# Designing a nanobody against an integration host factor-like protein

How does a binder grip a largely helical surface where acidic side chains lie among basic and nonpolar ones? Covering a nonpolar group is usually favorable, but any charge buried along with it loses water and needs a new partner. This is the problem posed by a site on the integration host factor-like helix-two turn-helix domain-containing protein from Coriobacteriaceae.

Target sequence, possibly one domain of the protein: MVPILTEEERRQNLDKALKARRERAEVKTKLSSGEMSVDDVFRLADDGNEAILRMPVESLMRSLPGYALSRAQKLMKRLRIAQSRRIRGLSKRQRNELLKALGGSNEA

Starting nanobody (VHH), 116 residues: EVQLVESGGGLVQPGRSLTLSCAASGFTVQLNRMGWYRQAPGKQRELVAAIDYRGIEYADSVKGRFTISRDNAKNSIYLQMNSLRPEDTALYYCAAYDYIGRQQYWGQGTQVTVSS

Predicted starting complex, target first:
């Protein structure tokens, strides 16, 4: 006997996944428009937002103006942040290093 | 559809406390700006307190007496009003600002009356 989820539990899981996807999309839009900064995203993570905690760092960076995939990957490699790293997995030092690098990089 | 539902208003004596609540639906309070405004008879609507992911702002007239807070799980904000004065008498509105849509939303308001 493998399945232990009821139909209501499956519906709830789908709703949570859709909510998380919508919240991540909202944050990405705010990052690209400049309404939200990377520091703001870290505040959401510290406030316990699960959608943000599970967001890949690469995805966060690619949401910023001027950050294509290759630029994001190069910076993550330079900072020794694994390419699959999620926001939950960043140390406070790594957050600070990323903020500093992005602040200098965002002048273009 | 965005809905903001206020509760907690009432008649209280000066010096007493009240807590206002605002439950939001169709809108994520943690990701946007939320606030409390008030309007007394014959006066313009004024900001009382606001909160977003960057911080909290208070009107000078309520600093030290009122506290805004957010409960992300309940998608709600609160206004704890201490040391109430007759000049705090007003209709209090919950407000939400959608940064992306640049749209302000209002509740219907809850009356606070501070009187002997």
């Amino acid at each position: 006997m493998v399945p232990i989820l009821t139909e209501e539990e499956r519906r709830q899981n789908l709703d949570k996944a859709l909510k998380a996807r919508r919240e991540r999309a909202e944050v990405k839009t705010k990052l690209s428009s400049g309404e939200m900064s990377v520091d703001d995203v870290f505040r959401l993570a510290d406030d316990g937002n699960e959608a943000i905690l599970r967001m890949p760092v690469e995805s966060l960076m690619r949401s910023l103006p001027g950050y294509a995939l290759s630029r994001a990957q190069k910076l993550m490699k330079r900072l020794r942040i694994a390419q699959s790293r999620r926001i939950r997995g960043l140390s406070k030092r790594q957050r600070n290093e990323l903020l500093k690098a992005l602040g200098g990089s965002n002048e273009a | 559809e965005v809905q903001l539902v206020e509760s907690g208003g009432g008649l209280v004596q000066p010096g007493r406390s009240l807590t206002l609540s605002c439950a939001a639906s169709g809108f994520t309070v943690q990701l946007n700006r939320m606030g409390w405004y008030r309007q007394a008879p014959g006066k313009q609507r004024e900001l009382v307190a606001a909160i977003d992911y960057r911080g909290i702002e208070y009107a000078d007239s309520v600093k030290g007496r009122f506290t805004i807070s957010r409960d992300n799980a309940k998608n709600s904000i609160y206004l704890q009003m201490n040391s109430l004065r007759p000049e705090d008498t007003a209709l209090y509105y919950c407000a939400a600002y959608d940064y992306i849509g640049r749209q302000q939303y209002w509740g219907q308001g809850t009356q606070v009356t501070v009187s002997s």

Residues are numbered sequentially along each chain, not by an antibody scheme. All structures and changes in binding here come from computation, not experiment. Each trial makes one or more swaps in the template, the best design so far, within the binding loops CDR1, CDR2 and CDR3.

1. What does T28D+L31D do in CDR1, where Thr28 grazes target Glu23, and Leu31 lies against target Glu23, Glu26, Val27 and Leu44 while its backbone hydrogen-bonds to target Lys30? The pair is predicted to weaken binding greatly, leaving no reliable bound structure. Two new carboxylates probably repel the nearby glutamates, and a nonpolar contact is removed as well.

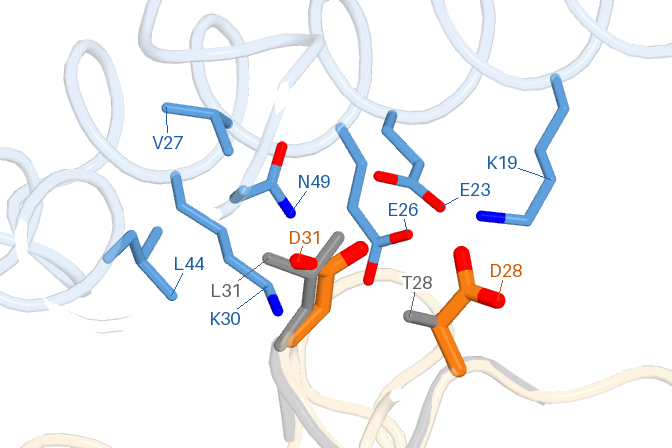
T28D+L31D overlaid on the template's pose near target Glu23, Glu26, Val27 and Leu44, with old side chains gray, new ones orange and target residues blue. In every panel, a dashed line is a polar contact in that particular model; the text follows the consensus of the predictions, so the two can differ.

2. How does T28N+Y53P+R102K fare, given that Thr28 brushes target Glu23, Tyr53 in CDR2 rests on target Met36 and Asp40, and Arg102 in CDR3 has no lasting partner? It scores far below the template, and its placement is uncertain. Proline is a plausible cause, since it removes the ring and constrains the backbone, but the swaps are not separated here.

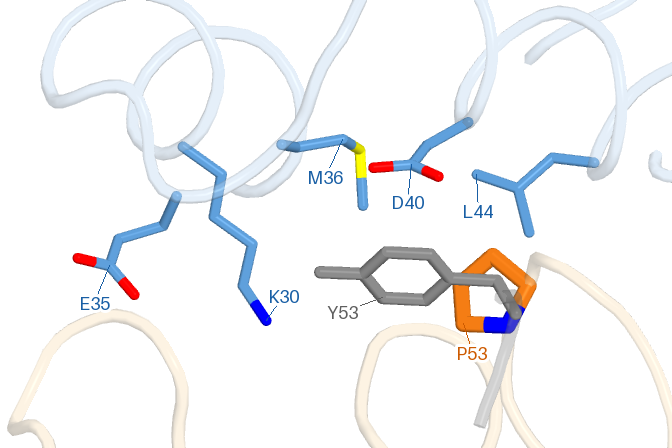
Y53P beside target Met36, Asp40 and Leu44.

3. What follows from L31D+Y99N, which replaces the leucine on target Val27 and Leu44 and a CDR3 tyrosine lying against target Glu35? The swaps are predicted to be severely damaging, and no dependable pose emerges. Both trade broad packing surfaces for short polar groups, and aspartate is probably costly to bury beside nonpolar residues.

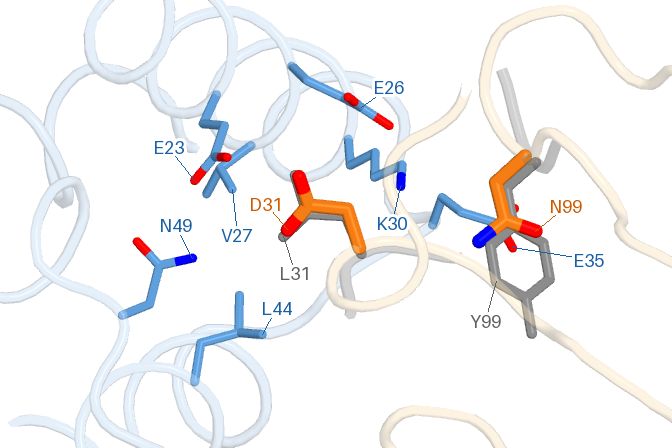
L31D+Y99N overlaid on the template's pose, with target Val27, Glu35 and Leu44.

4. In CDR2, Tyr53 covers target Met36 and Asp40, while Arg54 forms a salt bridge with that aspartate and a hydrogen bond to the backbone of target Glu35. What does Y53V+R54N do? It is predicted to destabilize the complex sharply, leaving the contacts undefined. Valine offers less surface, and asparagine lacks arginine's charge and reach, so either could contribute.

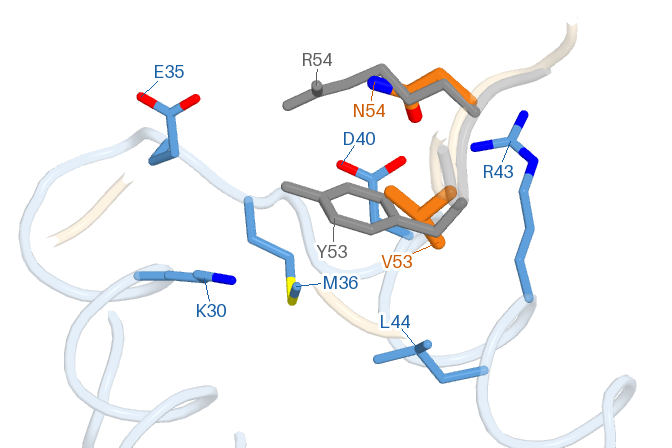
Y53V+R54N overlaid on the template's pose, with target Glu35, Met36 and Asp40.

5. What happens with L31I+Y53F+R54Y, which alters the leucine on target Val27 and Leu44, the tyrosine on target Met36 and the arginine paired with target Asp40? The variant scores far below the template and has no convincing bound arrangement. Losing the salt bridge may matter, but the two conservative-looking swaps cannot be assumed harmless.

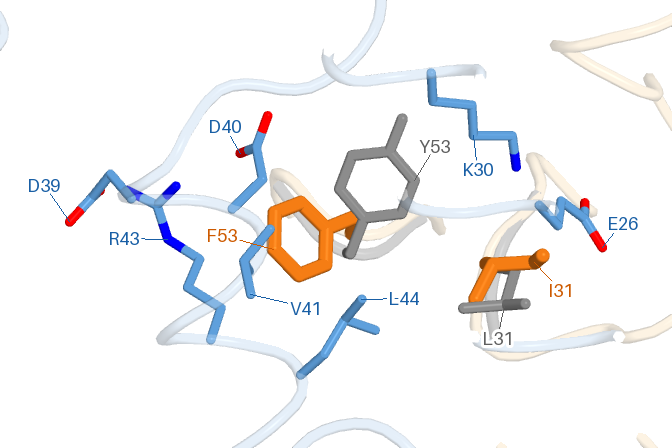
L31I+Y53F overlaid on the template's pose, with target Glu26, Lys30, Asp40 and Leu44.

6. What is the effect of Y53T alone, at the tyrosine that touches target Met36 and Asp40? It is predicted to weaken binding greatly, with no trustworthy pose. Threonine is short, polar and branched next to the backbone, and probably cannot cover this partly nonpolar patch.

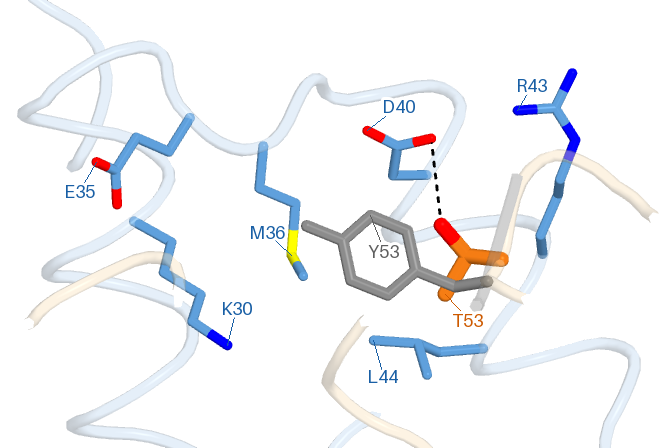
Y53T beside target Met36, Asp40 and Leu44.

7. How does T28N+R102K compare, when Thr28 only skims target Glu23 and Arg102 makes no persistent contact? It is predicted to strengthen binding and becomes the template. Asn28 now hydrogen-bonds to target Glu23, while Lys102 remains unpaired. The amide's bond to the carboxylate is a plausible reason, though neither swap is isolated. Both also appear in trial 2, which points to Y53P as the source of that loss.

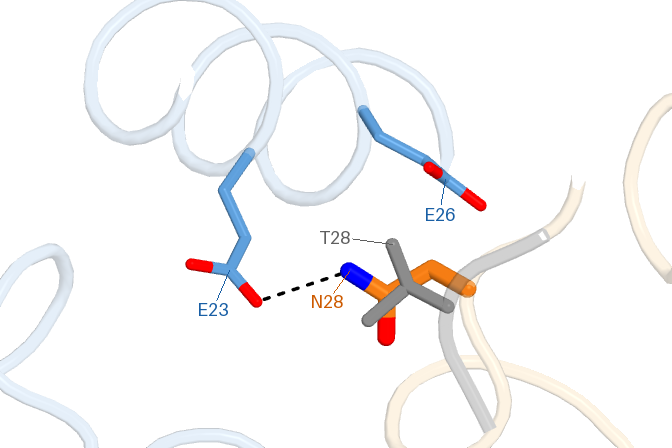
T28N beside target Glu23 and Glu26.

8. What comes of N28G+R54K, at the asparagine bonded to target Glu23 and the arginine that engages target Asp40 and the Glu35 backbone? The pair is predicted to be highly damaging, and the binder cannot be placed reliably. Glycine has no side chain to bond with, while lysine keeps the charge but lacks arginine's flat, multi-donor guanidinium group. Either loss could be responsible.

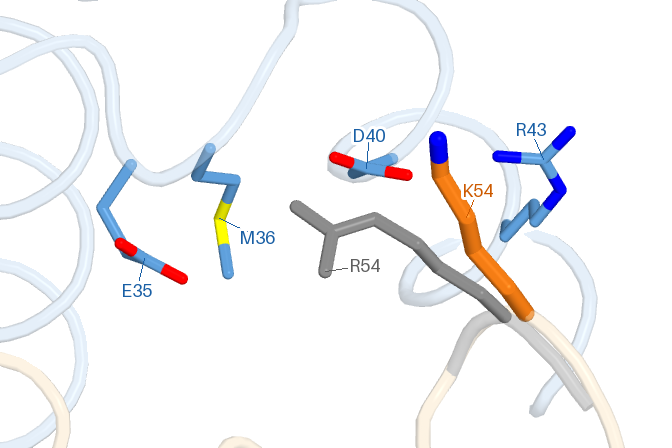
R54K overlaid on the template's pose, with target Glu35, Asp40 and Arg43.

9. Leu31 sits on target Val27 and Leu44, and Arg54 pairs with target Asp40. Where does L31I+R54K stand? It scores far below the template, without a well-defined pose. Each swap preserves its chemical class, which suggests that exact shape matters for at least one of these positions.

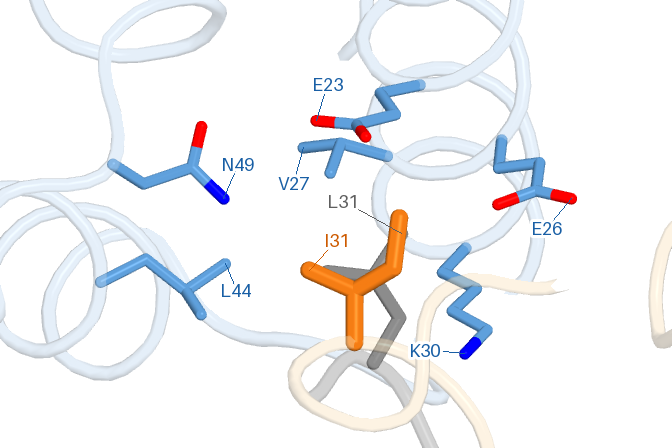
L31I beside target Glu26, Val27 and Leu44.

10. What does L31I do by itself, at the leucine surrounded by target Glu23, Glu26, Val27 and Leu44? It is predicted to destabilize the complex severely, and no clear interface remains. Isoleucine branches closer to the backbone, which may spoil the packing or the backbone hydrogen bond to target Lys30. This swap could account for trials 5 and 9, so they say little about its companions.

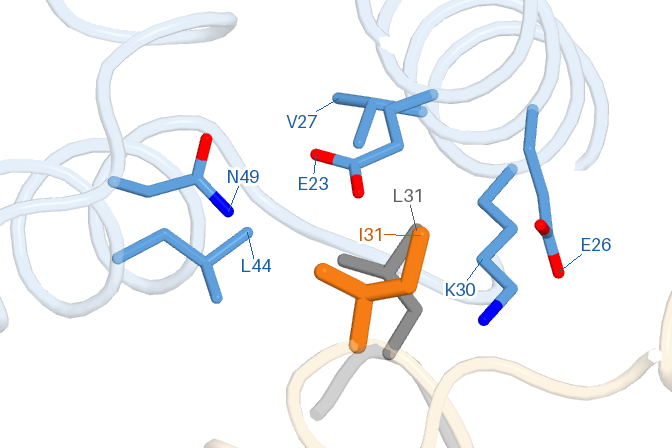
L31I among target Glu23, Val27, Lys30 and Leu44.

11. And R54Y by itself, at the arginine that holds target Asp40 and the Glu35 backbone? The predicted binding is much weaker, with no credible pose. A neutral ring cannot form the salt bridge, which probably helps anchor CDR2.

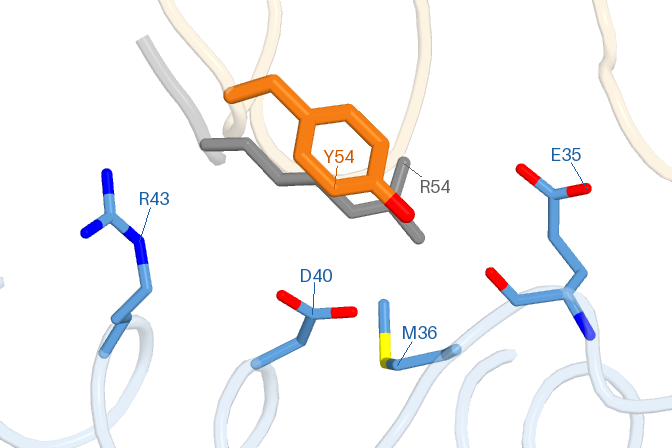
R54Y beside target Glu35, Asp40 and Arg43.

12. In the current template, Tyr53 touches target Met36, Asp40 and Leu44, Tyr99 touches target Lys30 and Glu35, and Ile100 touches target Thr29 and Lys30. What does Y53L+Y99I+I100L do? It is predicted to be advantageous, and all three swaps are carried forward. Leu53 rests on target Leu44, Ile99 on target Glu35, and Leu100 on target Thr29 and Lys30. Hydrogen bonds from binder Arg54 to the target Glu35 backbone and from framework Asn72 to target Asp47 disappear, but so does the close approach of binder Asp98 to the similarly charged target Glu26. Less repulsion and a better aliphatic fit may outweigh the losses, though no single swap can be credited.

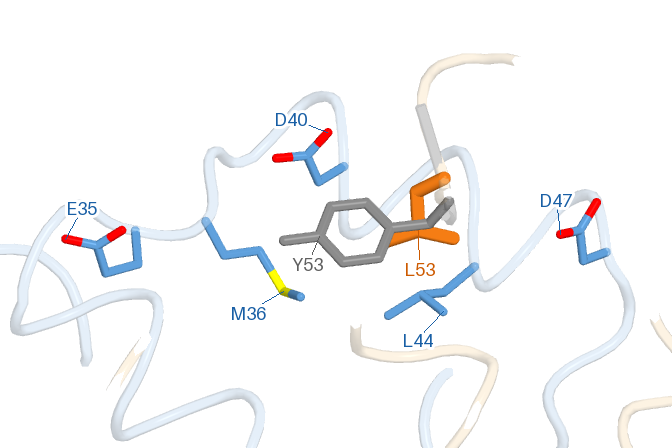
Y53L beside target Met36, Asp40 and Leu44.

13. How does L53E fare, at the leucine now resting on target Leu44? It scores far below the template, and its binding mode is unresolved. Glutamate probably suits this spot poorly, bringing a charge to a nonpolar contact with target Asp40 and Asp47 nearby.

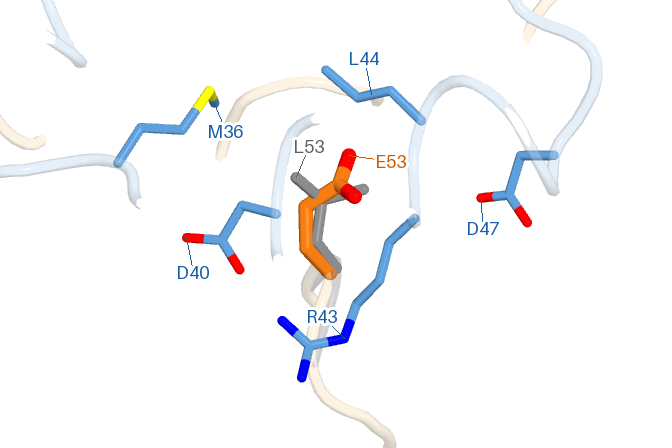
L53E overlaid on the template's pose, with target Asp40, Leu44 and Asp47.

14. What results from L100T, at the CDR3 leucine lying against target Thr29 and Lys30? The swap is predicted to be tolerated, scoring about level, and the template keeps Leu100. Target Lys30 gains a hydrogen bond with Thr100, a salt bridge with binder Asp98 and packing from binder Ile99, but loses its bond to the binder's Leu31 backbone. These gains seem to offset the lost bond and leucine packing.

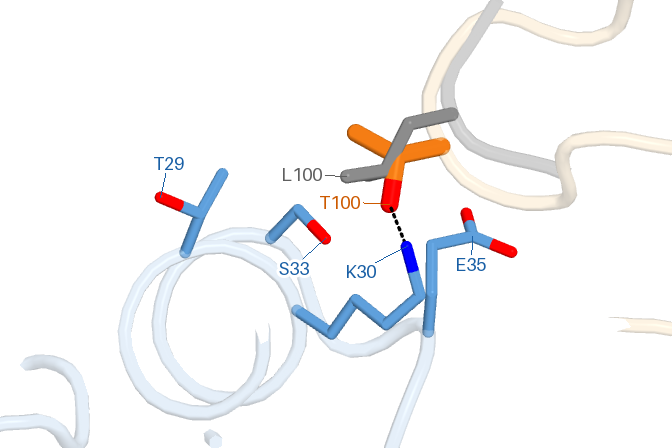
L100T beside target Thr29, Lys30 and Ser33.

15. Binder Gln30 touches target Leu44 and hydrogen-bonds to target Asn49, Asn32 bonds to target Glu26 and Lys30, and Leu53 also meets target Leu44. What does Q30M+N32Q+L53W do? It is predicted to weaken binding greatly, yielding no reliable structure. Methionine removes an amide, glutamine shifts another, and tryptophan adds considerable bulk, so several explanations remain open.

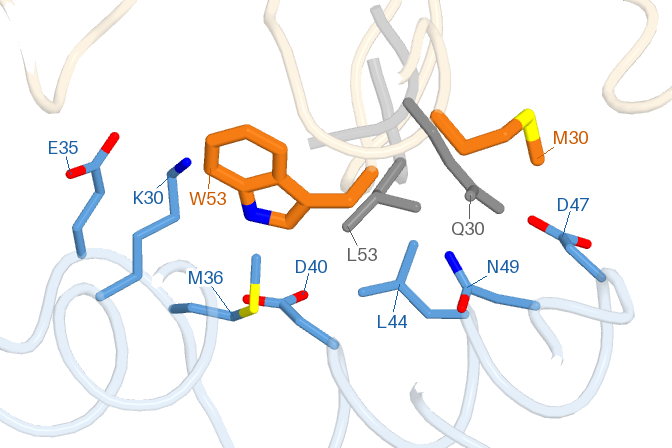
Q30M+L53W beside target Met36, Leu44, Asp47 and Asn49.

16. What is the effect of N32Y, at the CDR1 asparagine that bridges target Glu26 and Lys30? It scores below the template and is not kept. Tyr32 still bonds to the glutamate but not the lysine. The Leu31 backbone also loses target Lys30, and Leu100 leaves target Thr29 and Lys30. Binder Leu53 gains contact with target Arg43, while binder Asp98 nears the negative charge of target Glu35. The larger ring probably displaces the surrounding loops.

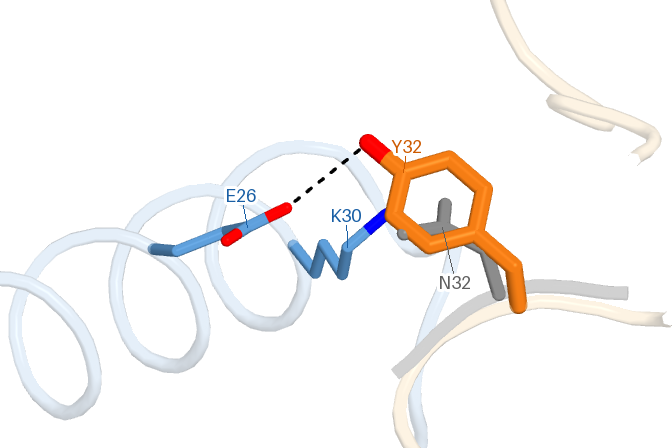
N32Y beside target Glu26 and Lys30.

17. What happens with Q30M+R54T, when Gln30 contacts target Leu44 and Asn49, and Arg54 pairs with target Asp40 close to the positive target Arg43? The swaps are predicted to destabilize the complex strongly, and the pose becomes uncertain. Any relief of repulsion is probably outweighed by losing the salt bridge, the glutamine's hydrogen bond or both.

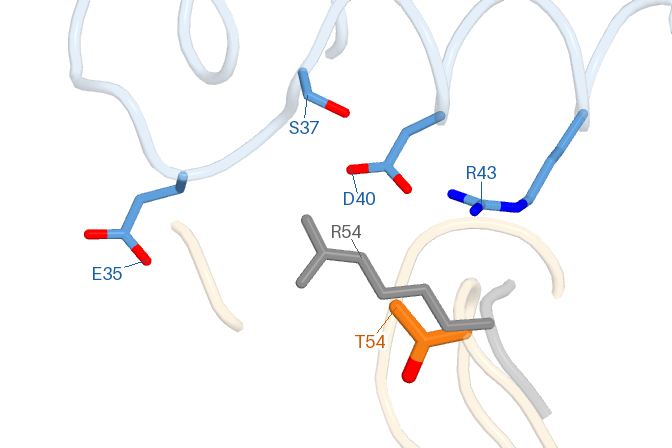
R54T overlaid on the template's pose, with target Asp40 and Arg43.

18. How does L31I+N32W compare, given that Leu31 fits against target Glu26, Val27 and Leu44, and Asn32 bonds to target Glu26 and Lys30? It is predicted to be very damaging, with no dependable contacts to inspect. This agrees with trial 10, and the indole may add crowding, although its own effect cannot be separated.

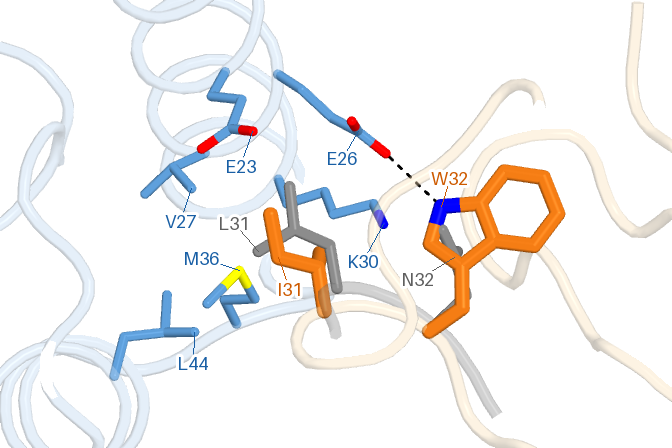
L31I+N32W beside target Glu26, Val27, Lys30 and Leu44.

19. What does G101T do, at a CDR3 glycine with no sustained target contact? It is predicted to stabilize the complex and joins the template. Thr101 has no steady partner either, but Ile99 now reaches target Lys30, and Lys102 forms a salt bridge with target Glu35. Threonine allows fewer backbone conformations than glycine, so it may hold the loop in a shape that presents its neighbors better.

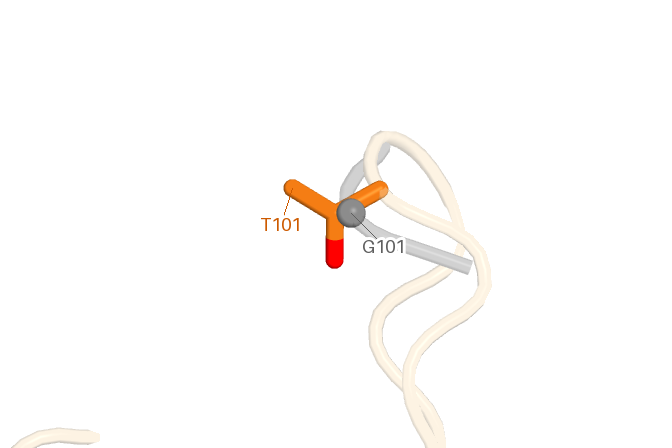
G101T, with no target residue close enough to be drawn.

The best design overall carries T28N+Y53L+Y99I+I100L+G101T+R102K. It scores far above the starting nanobody, and its interface is predicted with confidence.

Final sequence: EVQLVESGGGLVQPGRSLTLSCAASGFNVQLNRMGWYRQAPGKQRELVAAIDLRGIEYADSVKGRFTISRDNAKNSIYLQMNSLRPEDTALYYCAAYDILTKQQYWGQGTQVTVSS

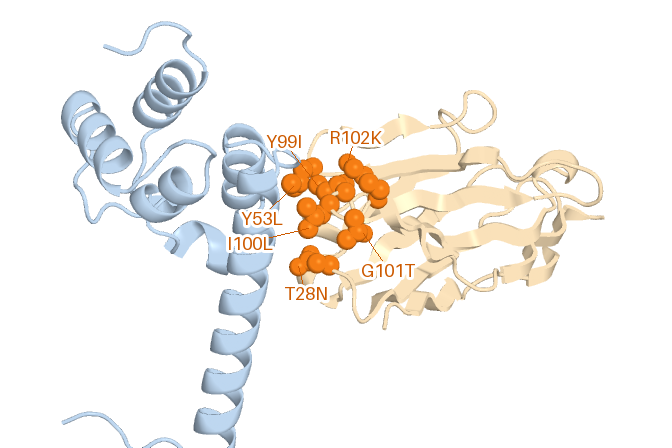
The whole final complex, with the target pale blue, the binder pale orange and side chains that differ from the start as orange spheres.

What does this target want from a binder? In CDR1, the predictions favor Leu31 on target Val27 and Leu44, surrounded by neutral amides that hydrogen-bond to the target: Asn28 to Glu23, Gln30 to Asp47 and Asn49, and Asn32 to Glu26 and Lys30. They also favor pairing the target's acids with positive side chains: Asp40 with binder Arg54, Asp47 with framework Arg70 (never varied), and Glu35 with binder Lys102.

The favored design adds aliphatic packing, with Leu53 on target Leu44 and with Ile99 and Leu100 around target Lys30. Threonine is tolerated at binder position 100 and preferred over glycine at 101. The predictions argue most directly against isoleucine at binder position 31, tyrosine at 32 or 54, and threonine, glutamate or proline at 53. Aspartate at 28 or 31 and the other tested replacements for Arg54 also look risky, though they appear only alongside other swaps.